Side-chain swaps in a minibinder against a Bacteroidota PAP2 family phosphatase

The surface covered by the binder had two parts: a largely nonpolar face built from helices, and a stretch of loop with exposed backbone groups. It belonged to a PAP2 family phosphatase from Bacteroidota, and the binder was a 77-residue miniprotein. All structures and binding effects described here were computed, and none was measured in a laboratory.

Target sequence: MIFYFKSGLKLHFSKYFLVLFTIFSLSCFGQNFDIMLLKKINLNRNENLDASFNLITNATTPVCLATPLVIYTIGFLKNNKELKEKGIFIGETVLISSILTTALKMTIKRKRPYENYPEIENLSTVGSYSFPSGHTSLTFATATALSISFPKWYVIVPSYTFASAVGYSRMHLGVHYPSDVLFGAILGSSSAFLTIKLNKWLNPERQKTKK

Starting binder sequence: QQKPFKPITKEENKEAMKERFEKSYKITKKLLKILKKVIKKLKKNGGDDDDLKKKAFILLMLIIYNVLTPIYDAFFG

The predicted pose of the binder on its target:
């Protein structure tokens, strides 16, 4: 397991370095585009939707934290081991996404759009730094973990629709740059697959039931 | 010019987070008192009451939920 992970990393190291260098380069050149697009979304917004997007954005934490707890609880009450393991997987994905998001926020310390551009209207409460978007990361992590656990269209489509609506709400409400949202979506979604790999590494027997 | 929503000040942001945390603390205290009663009753029954076990578990999940939500809002907001 350790040899396989290390070997896989070495085989693609130049590709990972190129991808990381490309992302860093795009970040440097894309800052003007980032604020230009945000101004169109926030300043030209339909203000009648402010309450709706506030509701959507405020639903993020309740929905995403309740999901693994409810699924695990149903599994516990019905003595269903598979359902309990799905709840654990979703909870692990949320936790891993939260750790990675917080680490990046505390390392990069990007100021929020309204702090650098006073014309941007901030219409939502905020916790910490701008990059990456925590709401977006949390919802995409939850959506991806749900979709892996329950690969049905009536789970996949609504969960990613909600995650996308949450991501957009952060720009509508003026609290994140588009790049914060995009990277949050990528980071959140990637966290589910990282969780799968970590679970295979640590608990191979448990992973046999999630395929 | 009157808008449905006004930009939020730094002070208003801090007060909103404080209020969320205080609400969570009150609910958590209430749930812990109820959980203590359920666990005491479960011990009195020799730990063999499935309905009490399920109630204790649900109370524990509610406590976890209520503790975590304001923490996530503070970090991810």
């Amino acid at each position: 397991m350790i040899f396989y992970f290390k070997s896989g990393l070495k085989l693609h190291f130049s590709k990972y370095f190129l991808v990381l260098f490309t992302i860093f380069s795009l970040s440097c050149f894309g800052q003007n585009f980032d604020i230009m697009l945000l101004k169109k979304i926030n300043l030209n917004r339909n203000e009648n939707l402010d309450a709706s997007f506030n509701l959507i954005t405020n639903a993020t934490t309740p929905v995403c934290l309740a999901t693994p707890l409810v699924i695990y609880t149903i599994g516990f009450l019905k003595n269903n081991k598979e359902l309990k393991e799905k709840g654990i997987f979703i909870g692990e994905t949320v936790l891993i996404s939260s750790i990675l998001t917080t680490a990046l926020k505390m390392t990069i310390k990007r100021k929020r759009p309204y702090e650098n551009y006073p014309e941007i209207e901030n219409l939502s409460t905020v916790g910490s730094y701008s990059f990456p978007s925590g709401h977006t990361s949390l919802t995409f992590a939850t959506a991806t973990a749900l979709s892996i656990s329950f690969p049905k269209w009536y789970v996949i489509v609504p969960s990613y629709t909600f995650a996308s609506a949450v991501g957009y709400s952060r720009m509508h409400l003026g609290v994140h740059y588009p790049s914060d949202v995009l990277f949050g979506a990528i980071l959140g979604s990637s966290s589910a697959f990282l969780t799968i790999k970590l679970n295979k590494w640590l608990n191979p027997e448990r992973q046999k039931t999630k395929k | 010019q009157q808008k449905p929503f006004k930009p939020i000040t730094k002070e208003e942001n801090k007060e909103a987070m404080k209020e969320r945390f205080e609400k969570s603390y009150k609910i958590t205290k209430k749930l812990l008192k109820i959980l203590k009663k359920v666990i005491k009753k479960l011990k009195k029954n020799g730990g063999d009451d499935d309905d009490l076990k399920k109630k204790a578990f649900i109370l524990l999940m509610l406590i976890i939920y209520n503790v975590l939500t304001p923490i996530y809002d503070a970090f991810f907001g």

The binder's N-terminal loop and first helix lay along the target loop around N122 to V126. Its second helix crossed the target's helical face from L77 to T61, ending near S98. Each mutant was made from the current lead, initially the starting design, and compared with it.

1. Consider P4F+F57G+Y65S, which was predicted to worsen binding greatly. In the second helix, binder F57 had rested against target Y72, T73 and F76, whereas glycine only grazed T73. Binder Y65 had covered target P62, A66 and L69; serine hydrogen-bonded to the backbone of P62 and A66 but no longer reached L69. Binder F4 found no steady partner. Removing the aromatic rings from a nonpolar face was the likely cost, though the swaps were not tested separately. The starting design remained the lead.

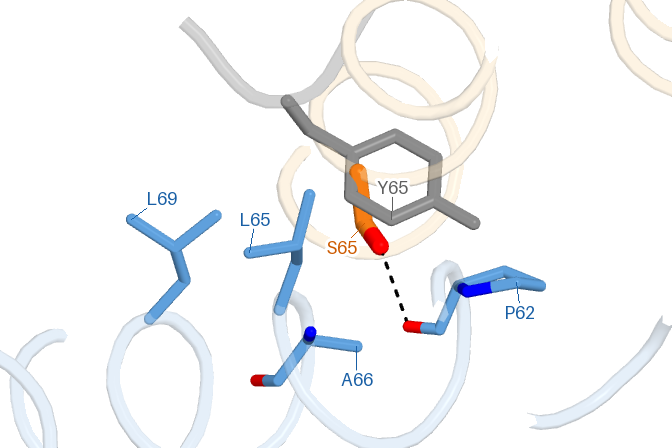
The Y65S swap beside target P62, L65, A66 and L69, with the old side chain gray, the new one orange and target residues blue. In every panel, a dashed line is a polar contact in that particular model; only those that persist from model to model count as bonds in the text.

2. Provided Y65H was present, the binder's hold on the target was predicted to tighten. Histidine kept the tyrosine's contacts with target P62, A66 and L69, added L65, and hydrogen-bonded to the backbone of P62. The smaller ring apparently supplied a polar bond without giving up nonpolar cover. Farther away, binder M17 and R20 settled against target T125. This mutant became the current lead.

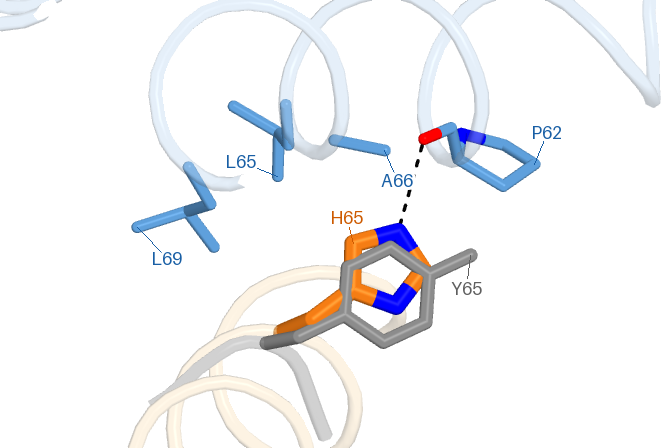
The Y65H swap with target P62, L65, A66 and L69.

3. The F57L+I58L+D73I mutant seemingly had lower affinity than the current lead, by prediction. Binder L57 touched target T73, F76 and L77 but lost Y72, while position 58 stayed peripheral. Binder I73 still lay against target T61 but could not make the aspartate's hydrogen bond to it. Either the missing ring or the missing bond could have been responsible, and the swaps were dropped.

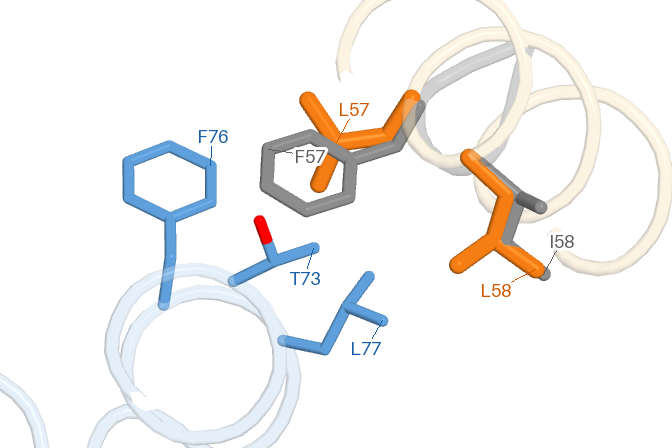
The F57L and I58L swaps near target T73, F76 and L77, with the old binder laid onto the new pose.

4. Predicted binding after I8V was about the same. Valine in the binder's N-terminal loop kept the backbone hydrogen bonds to target N122 and the packing against L123 and S124, but fell short of T125. Backbone pairing, which both residues could provide, probably mattered more than the extra carbon. The lead kept I8.

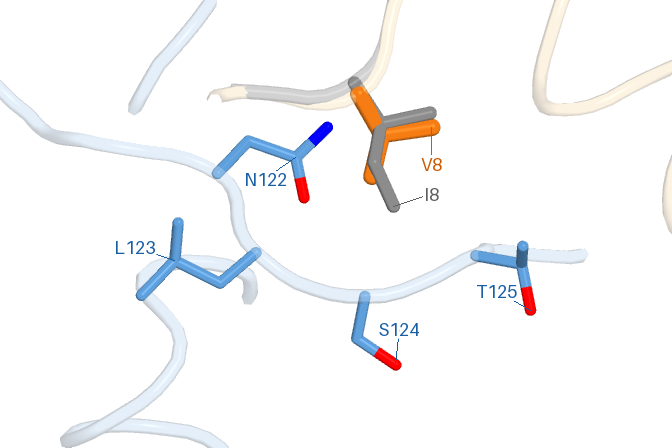
The I8V swap with target N122, L123, S124 and T125.

5. The computed affinity of P4I, set against the current lead, came out roughly even. Neither proline nor isoleucine at this binder loop position held a steady contact with the target, so the added hydrophobic surface presumably had nothing to cover. The swap was not kept.

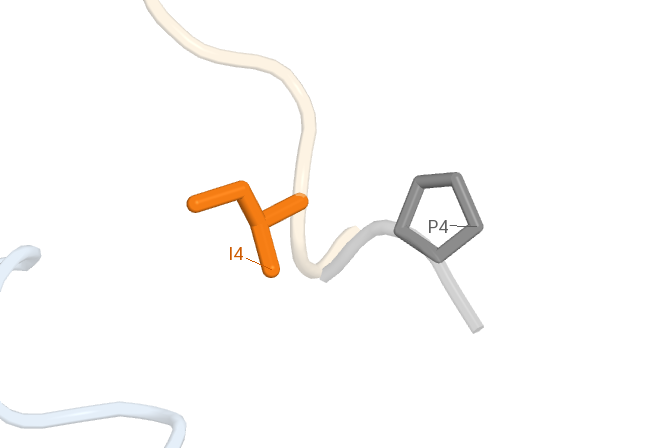
The P4I swap, with no target residue close enough to be drawn.

6. Consider G77S, which tended to leave modelled binding alone. The binder's last residue kept its backbone hydrogen bond to target R112 and gained one to K105, while the backbone of binder F75 lost its bond to target S128. The gain and loss may have cancelled, and glycine stayed.

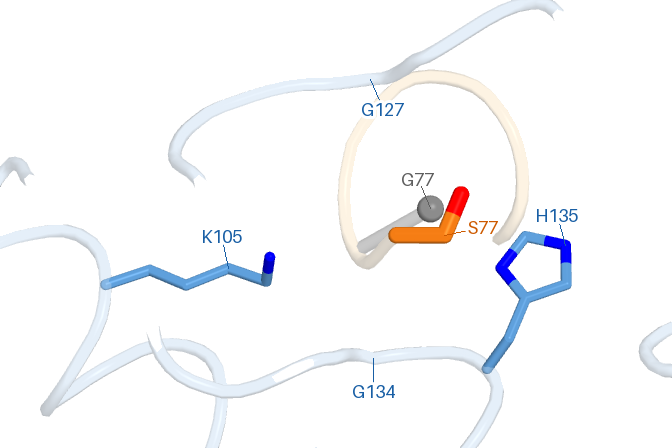
The G77S swap with target K105, G127, G134 and H135.

7. With K6H present, the binder's grip was expected to hold about steady. Lysine and histidine alike only brushed target N122 and L123, suggesting that this binder loop position contributed little. The lead was unchanged.

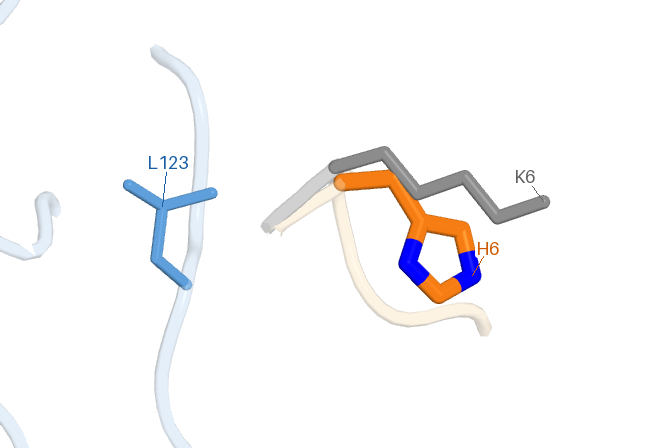
The K6H swap beside target L123.

8. For N13Q+R20A+L68V, predicted affinity appeared far lower than that of the current lead. In the first helix, binder Q13 still touched target T125 but lacked the asparagine's hydrogen bond to the V126 backbone. Binder A20 lost both the arginine's hydrogen bond and its packing with T125. Position 68 remained marginal to target L65. Binder P7, I8 and M17 also lost contacts, so the attachment to the target loop seemed to have loosened broadly, although no single swap could be blamed. None was carried forward.

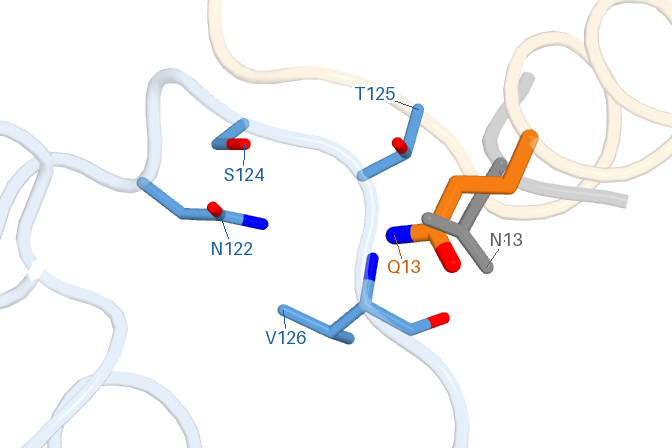
The N13Q swap with target N122, S124, T125 and V126.

9. Binding after A74H was computed to be essentially unchanged. Near the end of the binder's second helix, histidine skimmed target G127 and S128 just as alanine had. The larger side chain evidently found no useful partner, and alanine was retained.

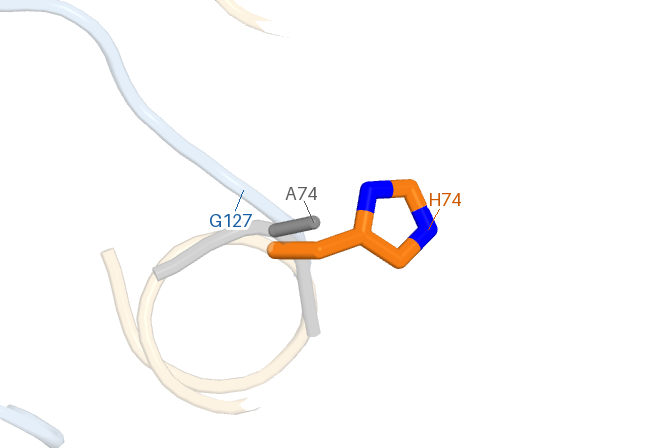
The A74H swap beside target G127.

10. The predicted affinity of F76R came out far behind that of the current lead. Binder F76 had packed against target T102. Arginine instead lay against target G134, H135 and L138 and hydrogen-bonded to T61, while binder I8 and R20 lost some contact with the target loop. A plausible explanation was the cost of partly burying a positive charge close to target K105, which the new hydrogen bond could not repay. The swap was discarded.

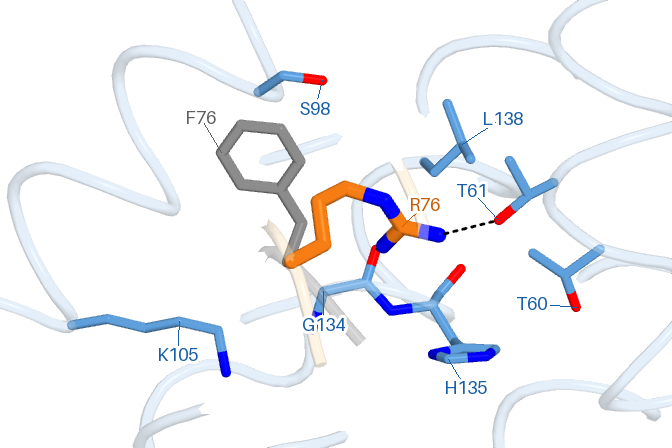
The F76R swap among target T60, T61, S98, K105, G134, H135 and L138.

11. Consider Y72W, which was predicted to make little difference to binding. Binder Y72 had touched target T61 and L138. Tryptophan kept T61, exchanged L138 for L65 and S98, and hydrogen-bonded to S98. The site appeared to accept either large aromatic residue, and the lead kept tyrosine.

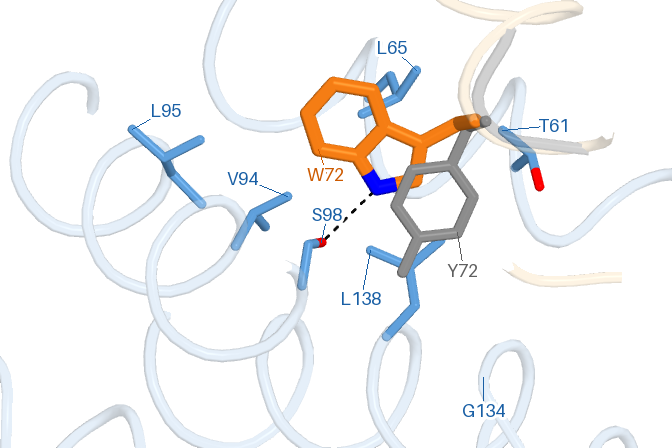
The Y72W swap among target T61, L65, V94, L95, S98, G134 and L138.

12. Provided with Q2M, the binder was expected to hold the target much as before. Neither glutamine nor methionine, close to the binder's N-terminus, made a lasting contact with the target. The swap was set aside.

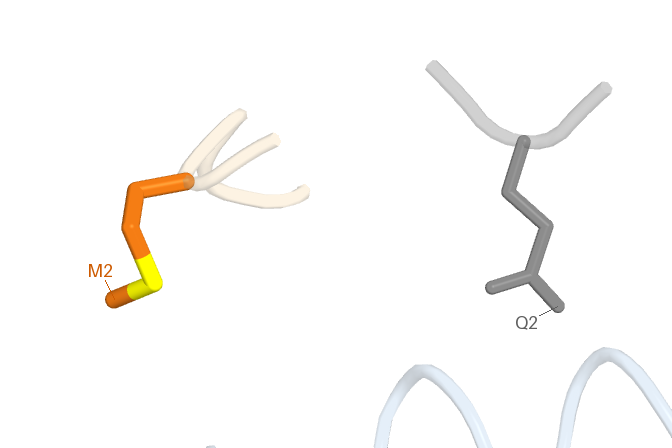
The Q2M swap, with the old binder laid onto the new pose and no target residue close enough to be drawn.

13. The M17H+H65F+F76M mutant seemingly had higher modelled affinity than the current lead. Binder H17 replaced the methionine's packing on target T125 with a hydrogen bond to the V126 backbone. Binder F65 covered target P62, A66 and L69, giving up the histidine's L65 contact and its bond to P62, so that bond was apparently dispensable. Binder M76 spread across target S98, T101 and T102, where phenylalanine had touched only T102; a flexible, uncharged chain may have fitted this patch well. The credit could not be divided, and all three swaps passed into the new lead.

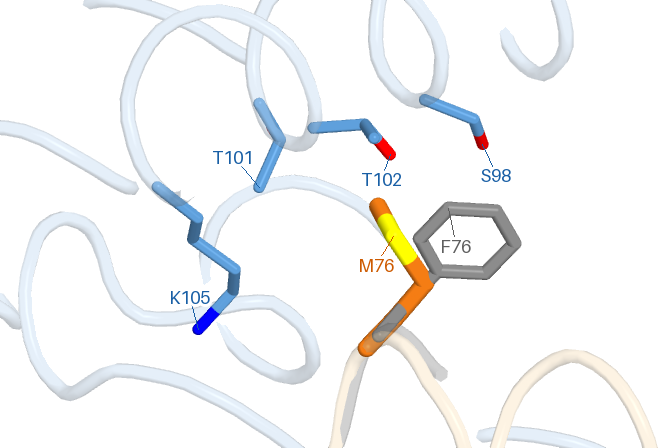
The F76M swap with target S98, T101, T102 and K105.

14. Predicted binding after P7R stayed about level. Arginine in the binder's loop kept the proline's packing on target E121 and added hydrogen bonds to N122 and to the backbone of P118 and I120. The contacts did not explain the lack of gain, though such bonds must compete with water. Proline stayed.

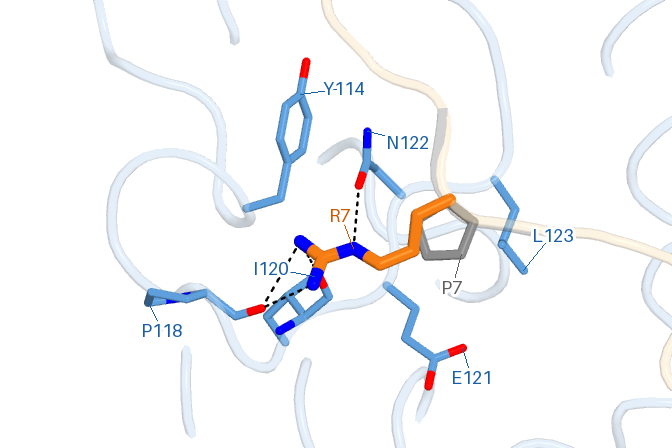
The P7R swap with target Y114, P118, I120, E121, N122 and L123.

15. The computed affinity of I8V, now made on the current lead, again came out about even. Binder V8 kept its backbone-to-backbone pairing with target N122 and its packing on L123 and S124, but lost a further bond to N122 and the contact with T125. The shorter chain again seemed tolerable, but it was not adopted.

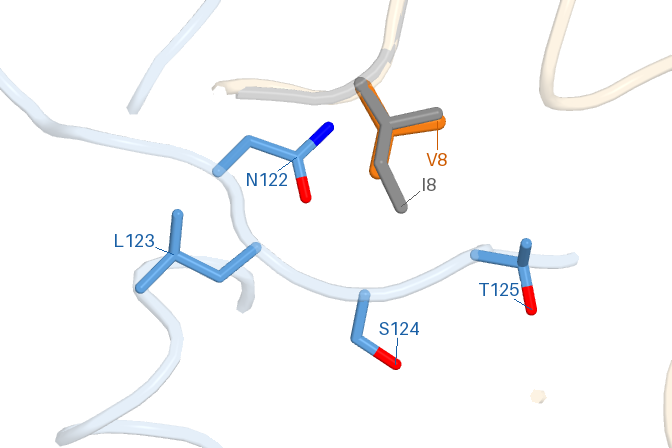
The I8V swap with target N122, L123, S124 and T125.

The best design overall was mutant 13, which differed from the start by M17H+Y65F+F76M. It was predicted to bind better than the starting design, and its interface was modelled with confidence.

Final binder sequence: QQKPFKPITKEENKEAHKERFEKSYKITKKLLKILKKVIKKLKKNGGDDDDLKKKAFILLMLIIFNVLTPIYDAFMG

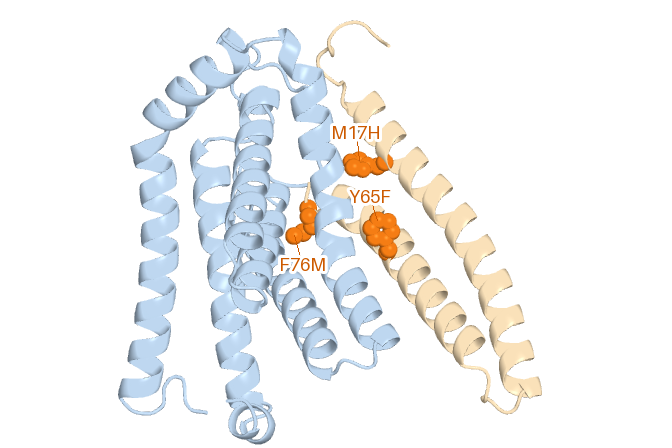
The whole final complex, with the target pale blue, the binder pale orange and the side chains that differ from the start shown as orange spheres.

On the target's helical face, the predictions favored rings along the binder's second helix: phenylalanine at 57 against target Y72, T73 and F76, phenylalanine or histidine at 65 over target P62, A66 and L69, and tyrosine or tryptophan at 72 beside target T61. Binder D73 supplied a hydrogen bond to that threonine, and position 76 suited an uncharged, hydrophobic residue such as methionine near target S98, T101 and T102.

Along the target loop, they favored isoleucine or valine at binder position 8, paired by its backbone with target N122, and hydrogen-bond donors at binder 13, 17 and 20 (asparagine, histidine and arginine) facing target T125 and V126. Swaps at binder 2, 4, 6, 7, 74 and 77 offered no predicted gain. The clearest thing to avoid was arginine at binder 76. On the evidence of combined swaps only, the predictions also disfavored very small residues at 57 and 65, and loss of the hydrogen bonds made by N13, R20 and D73.